A binder to this site on an actinomycete type II toxin-antitoxin system RelE/ParE family toxin had to solve two chemical problems at once. It had to satisfy the backbone hydrogen-bonding groups along the edge of a β-strand, and to cover an adjoining helical surface where aliphatic side chains lie among charged ones. All structures were modelled, and the effect of each change on binding was assessed by computation rather than measured.

Target sequence: MRVQLTRAAVADLEDAVHHYDQQAAGLGTEFLGAVDRVVERMLMFPDGAPPVDGFPGVRRARVRRFPYGVFYRPGPDALIILRVLHARRDVVGQVLGG

Starting design, an 86-residue minibinder: QAYDVETEEDYNRFFAENPGLNGPPALAYGIYVLLKDAPNGIKVRIRLPDGTVAEVISKTDNKITVRYRGIILDIALSDEEEEEQQ

Predicted structure:
Amino acid sequence: MRVQLTRAAVADLEDAVHHYDQQAAGLGTEFLGAVDRVVERMLMFPDGAPPVDGFPGVRRARVRRFPYGVFYRPGPDALIILRVLHARRDVVGQVLGG
Amino acid sequence: QAYDVETEEDYNRFFAENPGLNGPPALAYGIYVLLKDAPNGIKVRIRLPDGTVAEVISKTDNKITVRYRGIILDIALSDEEEEEQQ
């Protein structure tokens, strides 16, 4: 099984970690741990999260404790993490249009 | 502000000091931080605090590929013009 993070997803994680570390030391790592738990659940239940209207094959899973969603495309051989976006920035057009 | 990492020992120290970087996205972030500026073709084995080994099997300008817990982890470094896989 492959887990693939797009460049946008890597940048999203970098920005979020920076944001939380500015609030408290170690909080960015706690955020990353919460994202880890979501991705581990995705690997077990690829179709468990709701689909994103207008974006075939794309689903959004909520991150526990943090107001973020992980946008991903499950597939038979790979799970592609597309974006990790704050709920207030959950703009569907930005998920795939960049 | 790139990390000055010269040896496998330096990589291991980083993850020992950051033990929460041990699942797929957190590990990907940690490897990105350490290796985004590393020479292409670098191959390293990173021993995580839980005893798991993450093996960096390739690094190019466009991505880093890691073998970890039976998973192949791809970390994109650029907005590449690569063709989409079907």

In the starting model, the binder's fourth strand paired with target Met1, Val3 and Leu5, and binder Asp74 formed a salt bridge with target Arg2. The binder's third helix lay across the target's helices, beginning near target Asp36, while binder Tyr32 and Lys36 engaged target Glu14. Each variant introduced paired substitutions into the best design so far.

The first variant, proline 24 to phenylalanine with alanine 76 to valine, tended to worsen predicted binding. Phe24 reached target Val3, Val39 and Leu43, and Val76 kept its backbone bond to target Leu5. However, binder Ala28 left Leu5 and Asp74 lost its hydrogen bond to target Gln4, suggesting that the added bulk disturbed the existing fit.

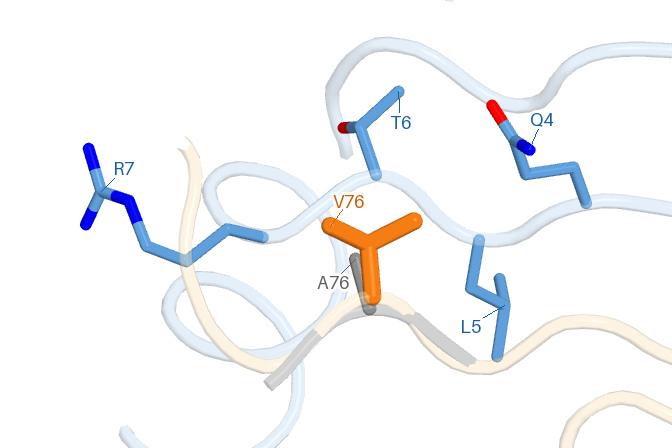
Alanine 76 to valine beside target Gln4, Leu5, Thr6 and Arg7, with the old side chain gray, the new one orange and target residues blue. The close-ups each come from a single predicted structure, whose polar contacts are dashed; some don't hold up in repeat predictions, and the text doesn't count them.

Against the starting design, alanine 28 to leucine with aspartate 74 to asparagine lost heavily on predicted binding. Leu28 contacted target Leu5, as alanine had. Neutral Asn74 gave up the salt bridge to target Arg2 and the hydrogen bond to Gln4, and binder Ile72 lost its backbone bond to target Met1. Losing the charge was a plausible cause, although it was not tested alone.

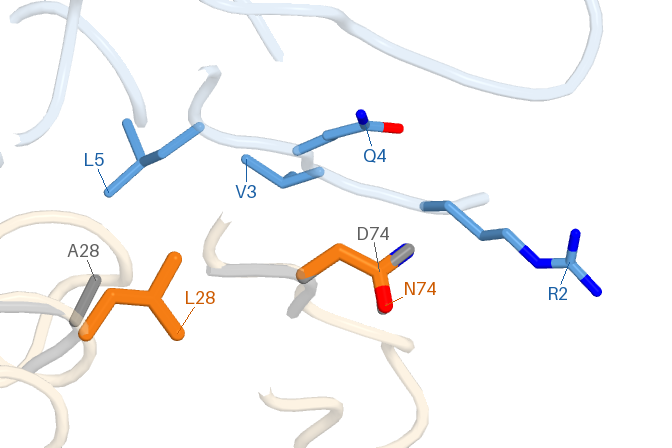
Aspartate 74 to asparagine and alanine 28 to leucine, with target Arg2, Val3, Gln4 and Leu5.

With alanine 26 to methionine and alanine 76 to proline, the binder was expected to bind far less avidly. No reliable bound arrangement emerged. Proline lacks an amide hydrogen and could have broken the strand pairing that Ala76 made with target Leu5, but a contribution from Met26 could not be excluded.

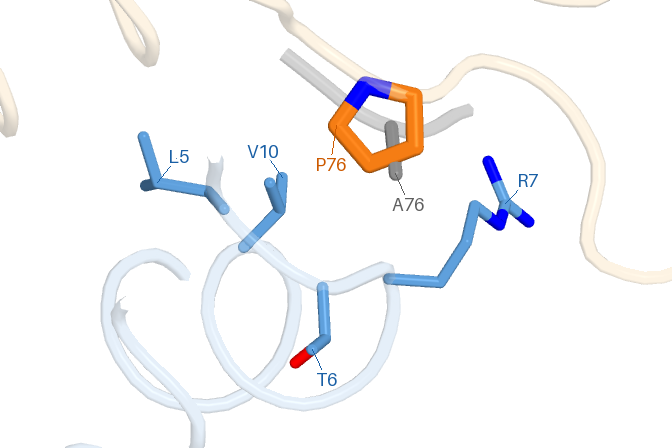
Alanine 76 to proline, with target Leu5, Thr6, Arg7 and Val10.

Alanine 28 to threonine and isoleucine 72 to valine yielded a looser predicted binder. Thr28 still touched target Leu5, and Val72 preserved the strand pairing and the contact with target Arg2. Binder Tyr32 lost its hydrogen bond to target Glu14, perhaps because the branched threonine shifted their shared helix.

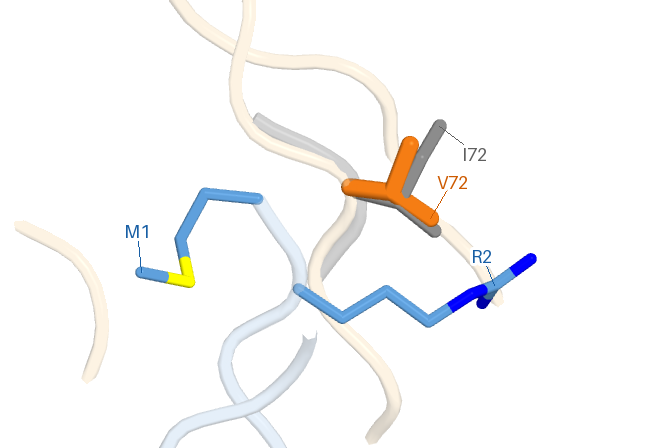
Isoleucine 72 to valine, with target Met1 and Arg2.

Isoleucine 72 to valine, now combined with leucine 73 to methionine, tended to weaken modelled binding. Val72 again kept its contacts, but Met73 only grazed target Val3, against which leucine had rested. Poorer packing may have contributed, as may the valine common to this variant and the previous one.

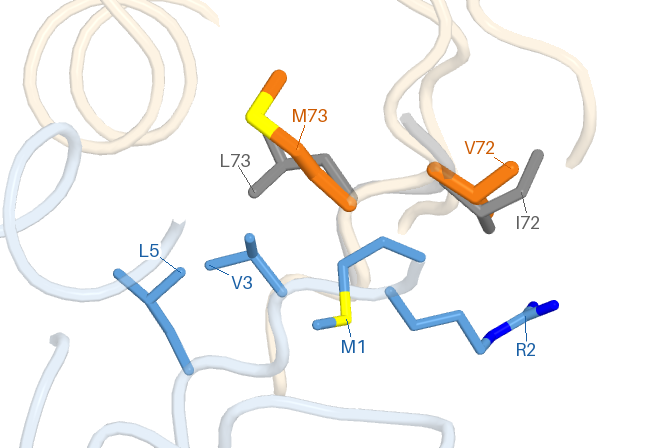
Isoleucine 72 to valine and leucine 73 to methionine, with target Met1, Arg2, Val3 and Leu5.

Relative to the starting design, asparagine 22 to histidine with alanine 28 to isoleucine fell far behind in predicted binding. His22 made no lasting contact, while Ile28 reached target Val39 as well as Leu5. Binder Pro25 withdrew from target Val35 and Asp36, and the backbone bond to Asp36 passed from binder Gly23 to Leu27. The larger side chain appeared to have reseated the helix.

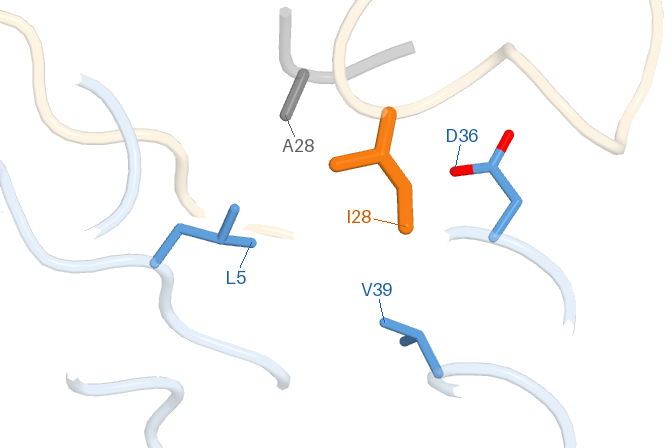
Alanine 28 to isoleucine, with target Leu5, Asp36 and Val39.

With proline 25 to isoleucine and glutamate 82 to aspartate, the binder was predicted to bind more avidly. Ile25 retained proline's contacts with target Val35, Asp36 and Val39 and extended to Leu5 and Leu13. Its backbone, now bearing an amide hydrogen, bonded to Asp36, while binder Gly23 released that residue and Ala28 left Leu5. Asp82 merely brushed target Thr6, so better filling of the hydrophobic pocket was the likelier, though unproven, explanation. This variant became the best design so far.

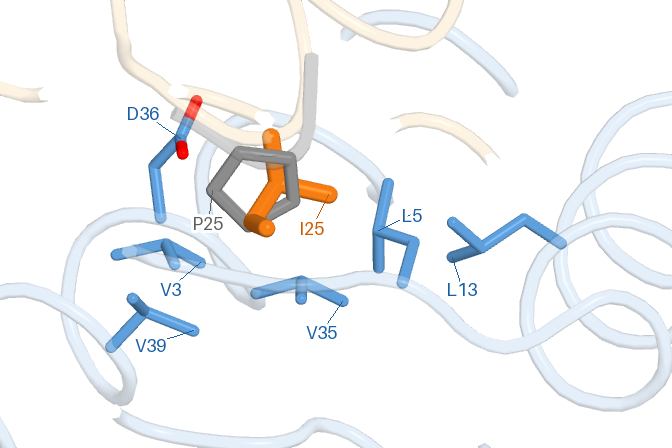
Proline 25 to isoleucine, with target Val3, Leu5, Leu13, Val35, Asp36 and Val39.

Leucine 21 to proline and alanine 26 to aspartate gave a binder roughly equivalent in prediction to the best design so far, and were not kept. Position 21 lost only marginal contacts. Asp26 preserved alanine's packing on target Leu32 and backbone bond to target Asp36, but brought a like charge near the latter. New backbone bonds from binder Asn22 and Gly23, to target Arg37 and Asp36 respectively, may have offset the repulsion.

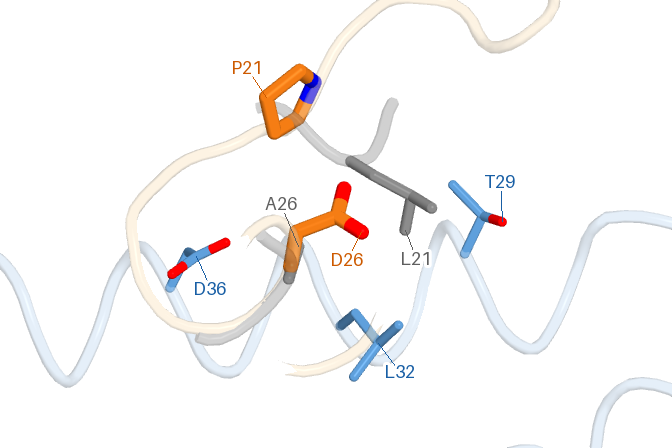
Alanine 26 to aspartate and leucine 21 to proline, with target Thr29, Leu32 and Asp36.

Isoleucine 25 to tyrosine with serine 78 to glutamine tended to reduce predicted affinity. Gln78, like serine, scarcely reached target Arg7. Tyr25 gained target Leu32 and Val84 but lost Val39, and binder Tyr29 no longer rested on target Glu14. The long, polar-tipped ring probably fitted the pocket less well.

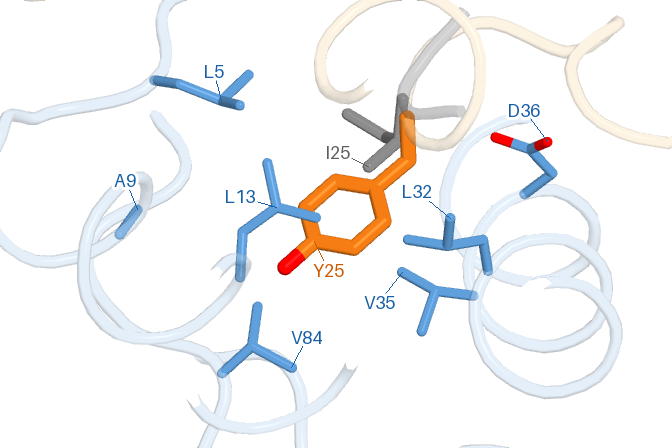
Isoleucine 25 to tyrosine, with target Leu5, Ala9, Leu13, Leu32, Val35, Asp36 and Val84.

Against the best design so far, isoleucine 25 to histidine with aspartate 74 to tyrosine lost by a wide computed margin. His25 placed a polar ring among target Leu5, Leu13, Val35, Val39 and Ile81. Tyr74 maintained the strand pairing but forfeited the Arg2 salt bridge and Gln4 hydrogen bond to the target. Either change could have been costly.

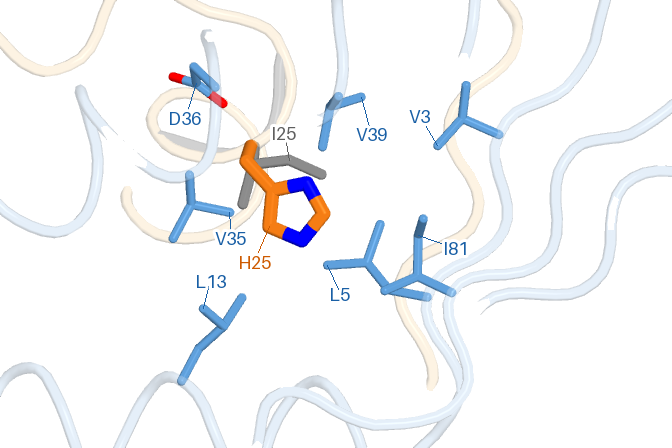
Isoleucine 25 to histidine, with target Val3, Leu5, Leu13, Val35, Asp36, Val39 and Ile81.

With leucine 73 to phenylalanine and alanine 76 to tyrosine, the binder was expected to bind much as before. Phe73 took over leucine's contact with target Val3. Tyr76 kept the backbone bond to target Leu5 and traded contact with Arg7 for packing on Gln4 and Leu5. The rings seemed to be tolerated together, but were not carried forward.

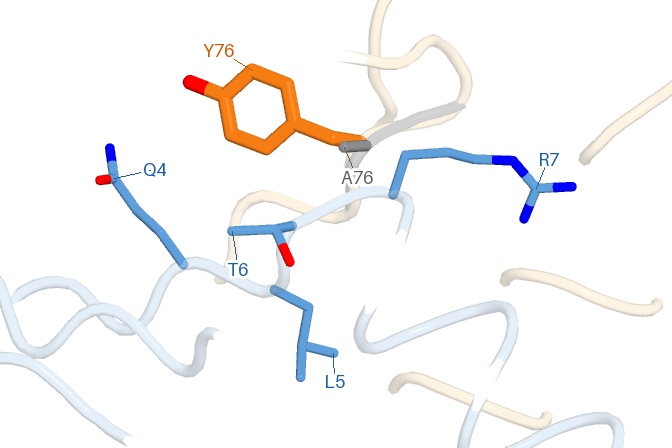
Alanine 76 to tyrosine, with target Gln4, Leu5, Thr6 and Arg7.

Glycine 70 to phenylalanine and leucine 73 to tryptophan produced a weaker predicted binder. Phe70 added a backbone bond to target Met1, and Trp73 reached beyond Val3 to Leu5 and Ile81. Yet binder Ile25, Ala26 and Asp74 lost interactions with target Asp36, Leu32 and Gln4, respectively, as if the extra bulk had wedged the partners apart.

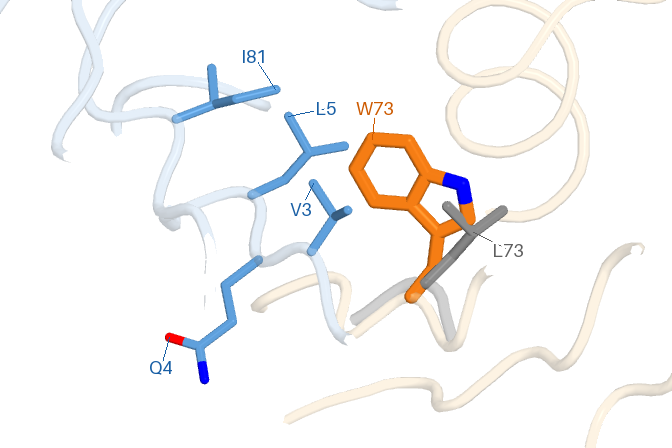
Leucine 73 to tryptophan, with target Val3, Gln4, Leu5 and Ile81.

Isoleucine 25 to glutamate with isoleucine 75 to valine greatly worsened predicted binding. Position 75 hardly met the target in either form. Glu25 lost target Leu13 and set a carboxylate among Leu5, Val35, Val39 and Ile81, where stripping water from an unpaired charge was probably expensive.

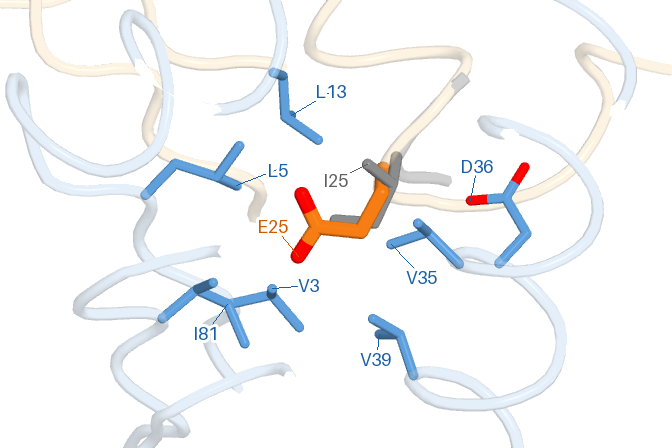
Isoleucine 25 to glutamate, with target Val3, Leu5, Leu13, Val35, Asp36, Val39 and Ile81.

Compared with the best design so far, tyrosine 29 to phenylalanine with tyrosine 32 to arginine came out far worse in predicted binding. Phe29 kept tyrosine's contacts. Arg32 replaced packing and a hydrogen bond on target Glu14 with a salt bridge, but binder Lys36 lost its own bridge to that residue and Ile25 left target Leu13. The arginine apparently displaced an existing ion pair, and a new one between binder Glu83 and target Arg7 did not compensate.

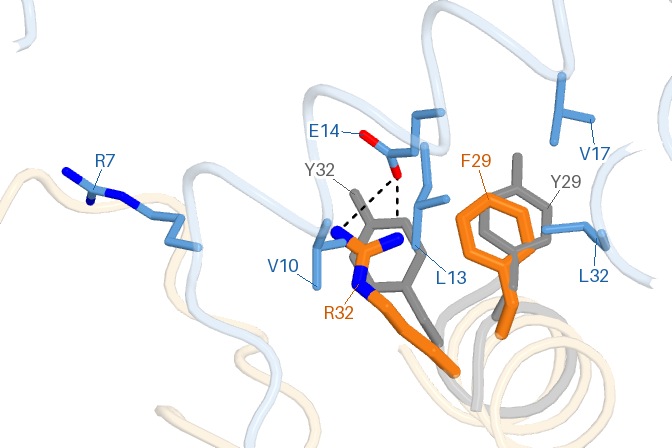
Tyrosine 29 to phenylalanine and tyrosine 32 to arginine, with target Arg7, Val10, Leu13, Glu14, Val17 and Leu32.

With proline 24 to tyrosine and aspartate 74 to glutamate, the binder was computed to bind more tightly. Whereas proline had simply rested against target Asp36, Tyr24 bonded to it through the backbone and reached target Leu43. Glu74 preserved the strand pairing, the Arg2 salt bridge and the Gln4 hydrogen bond, and binder Ile71 gained target Met1. Both substitutions were carried forward.

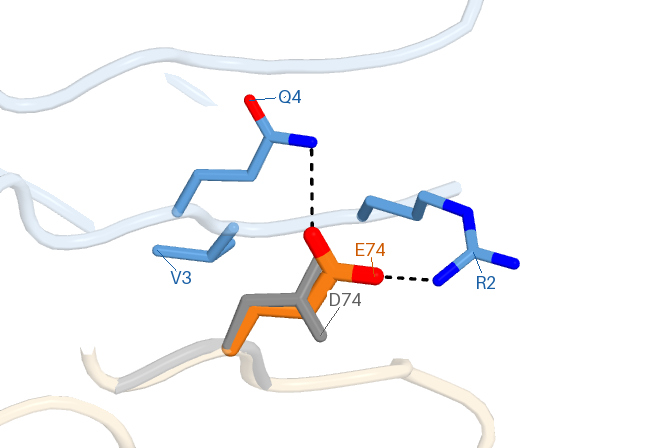
Aspartate 74 to glutamate, with target Arg2, Val3 and Gln4.

Alanine 26 to leucine and glutamate 74 to aspartate, applied to this new design, yielded a looser predicted binder. Leu26 added packing on target Gly33 and Asp36, and Asp74 made the same contacts as glutamate. The contacts did not explain the decline.

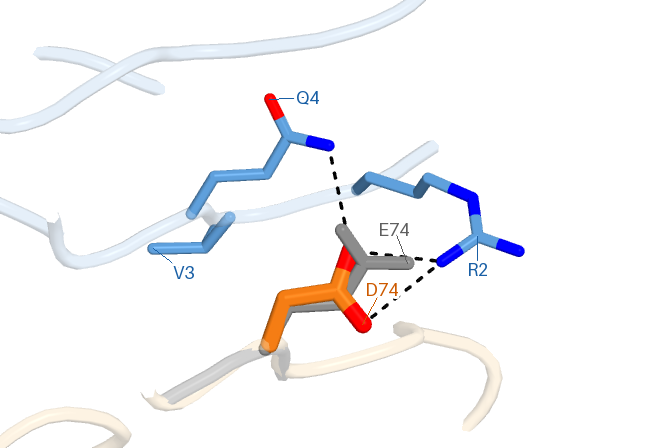
Glutamate 74 to aspartate, with target Arg2, Val3 and Gln4.

Valine 33 to isoleucine with glutamate 74 to aspartate tended to leave predicted binding alone, and was not adopted. Ile33 only skimmed target Glu14, Asp74 retained the acid's interactions, and binder Asp79 left target Arg7. Unless Ile33 masked a loss, either acid sufficed, which pointed tentatively to Tyr24 for the earlier gain and Leu26 for the preceding decline.

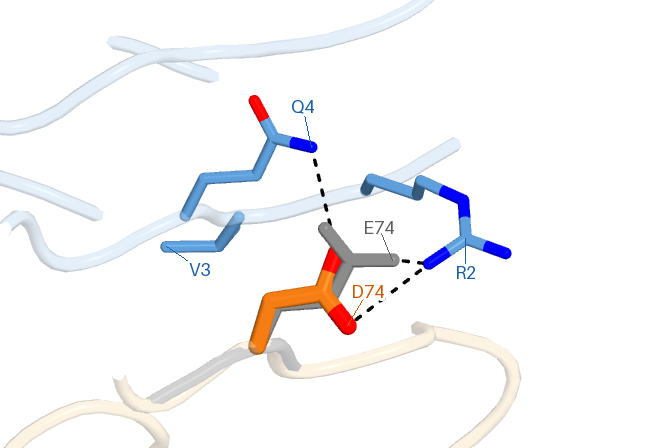
The glutamate 74 to aspartate substitution beside target Arg2, Val3 and Gln4.

The best design overall carried Tyr24, Ile25, Glu74 and Asp82. Its interface was modelled with confidence, and its predicted binding far exceeded that of the starting design.

Final sequence: QAYDVETEEDYNRFFAENPGLNGYIALAYGIYVLLKDAPNGIKVRIRLPDGTVAEVISKTDNKITVRYRGIILEIALSDEEDEEQQ

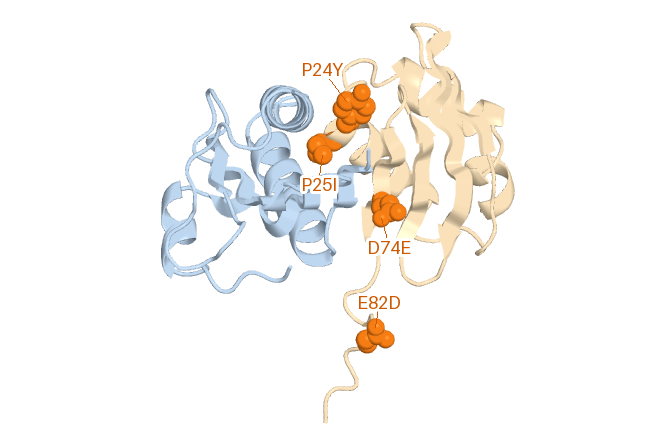
The final complex, with the target pale blue, the binder pale orange and side chains that differ from the start as orange spheres.

Within the limits of paired substitutions, the predictions favored a binder strand whose residues 72, 74 and 76 paired with the backbone of target Met1, Val3 and Leu5, with leucine or phenylalanine at 73 and an acid at 74 facing target Arg2. On the binder helix, they favored isoleucine at 25 in the aliphatic pocket, and tyrosine at 24, with free backbone amides at 24 to 26 directed toward target Asp36. Binder Tyr29, Tyr32 and Lys36 were best retained around target Glu14. The predictions argued against polar or charged side chains at binder position 25, loss of the acid at 74, proline within the paired strand, arginine at 32, and added bulk at 26 or 28 or as much as tryptophan at 73.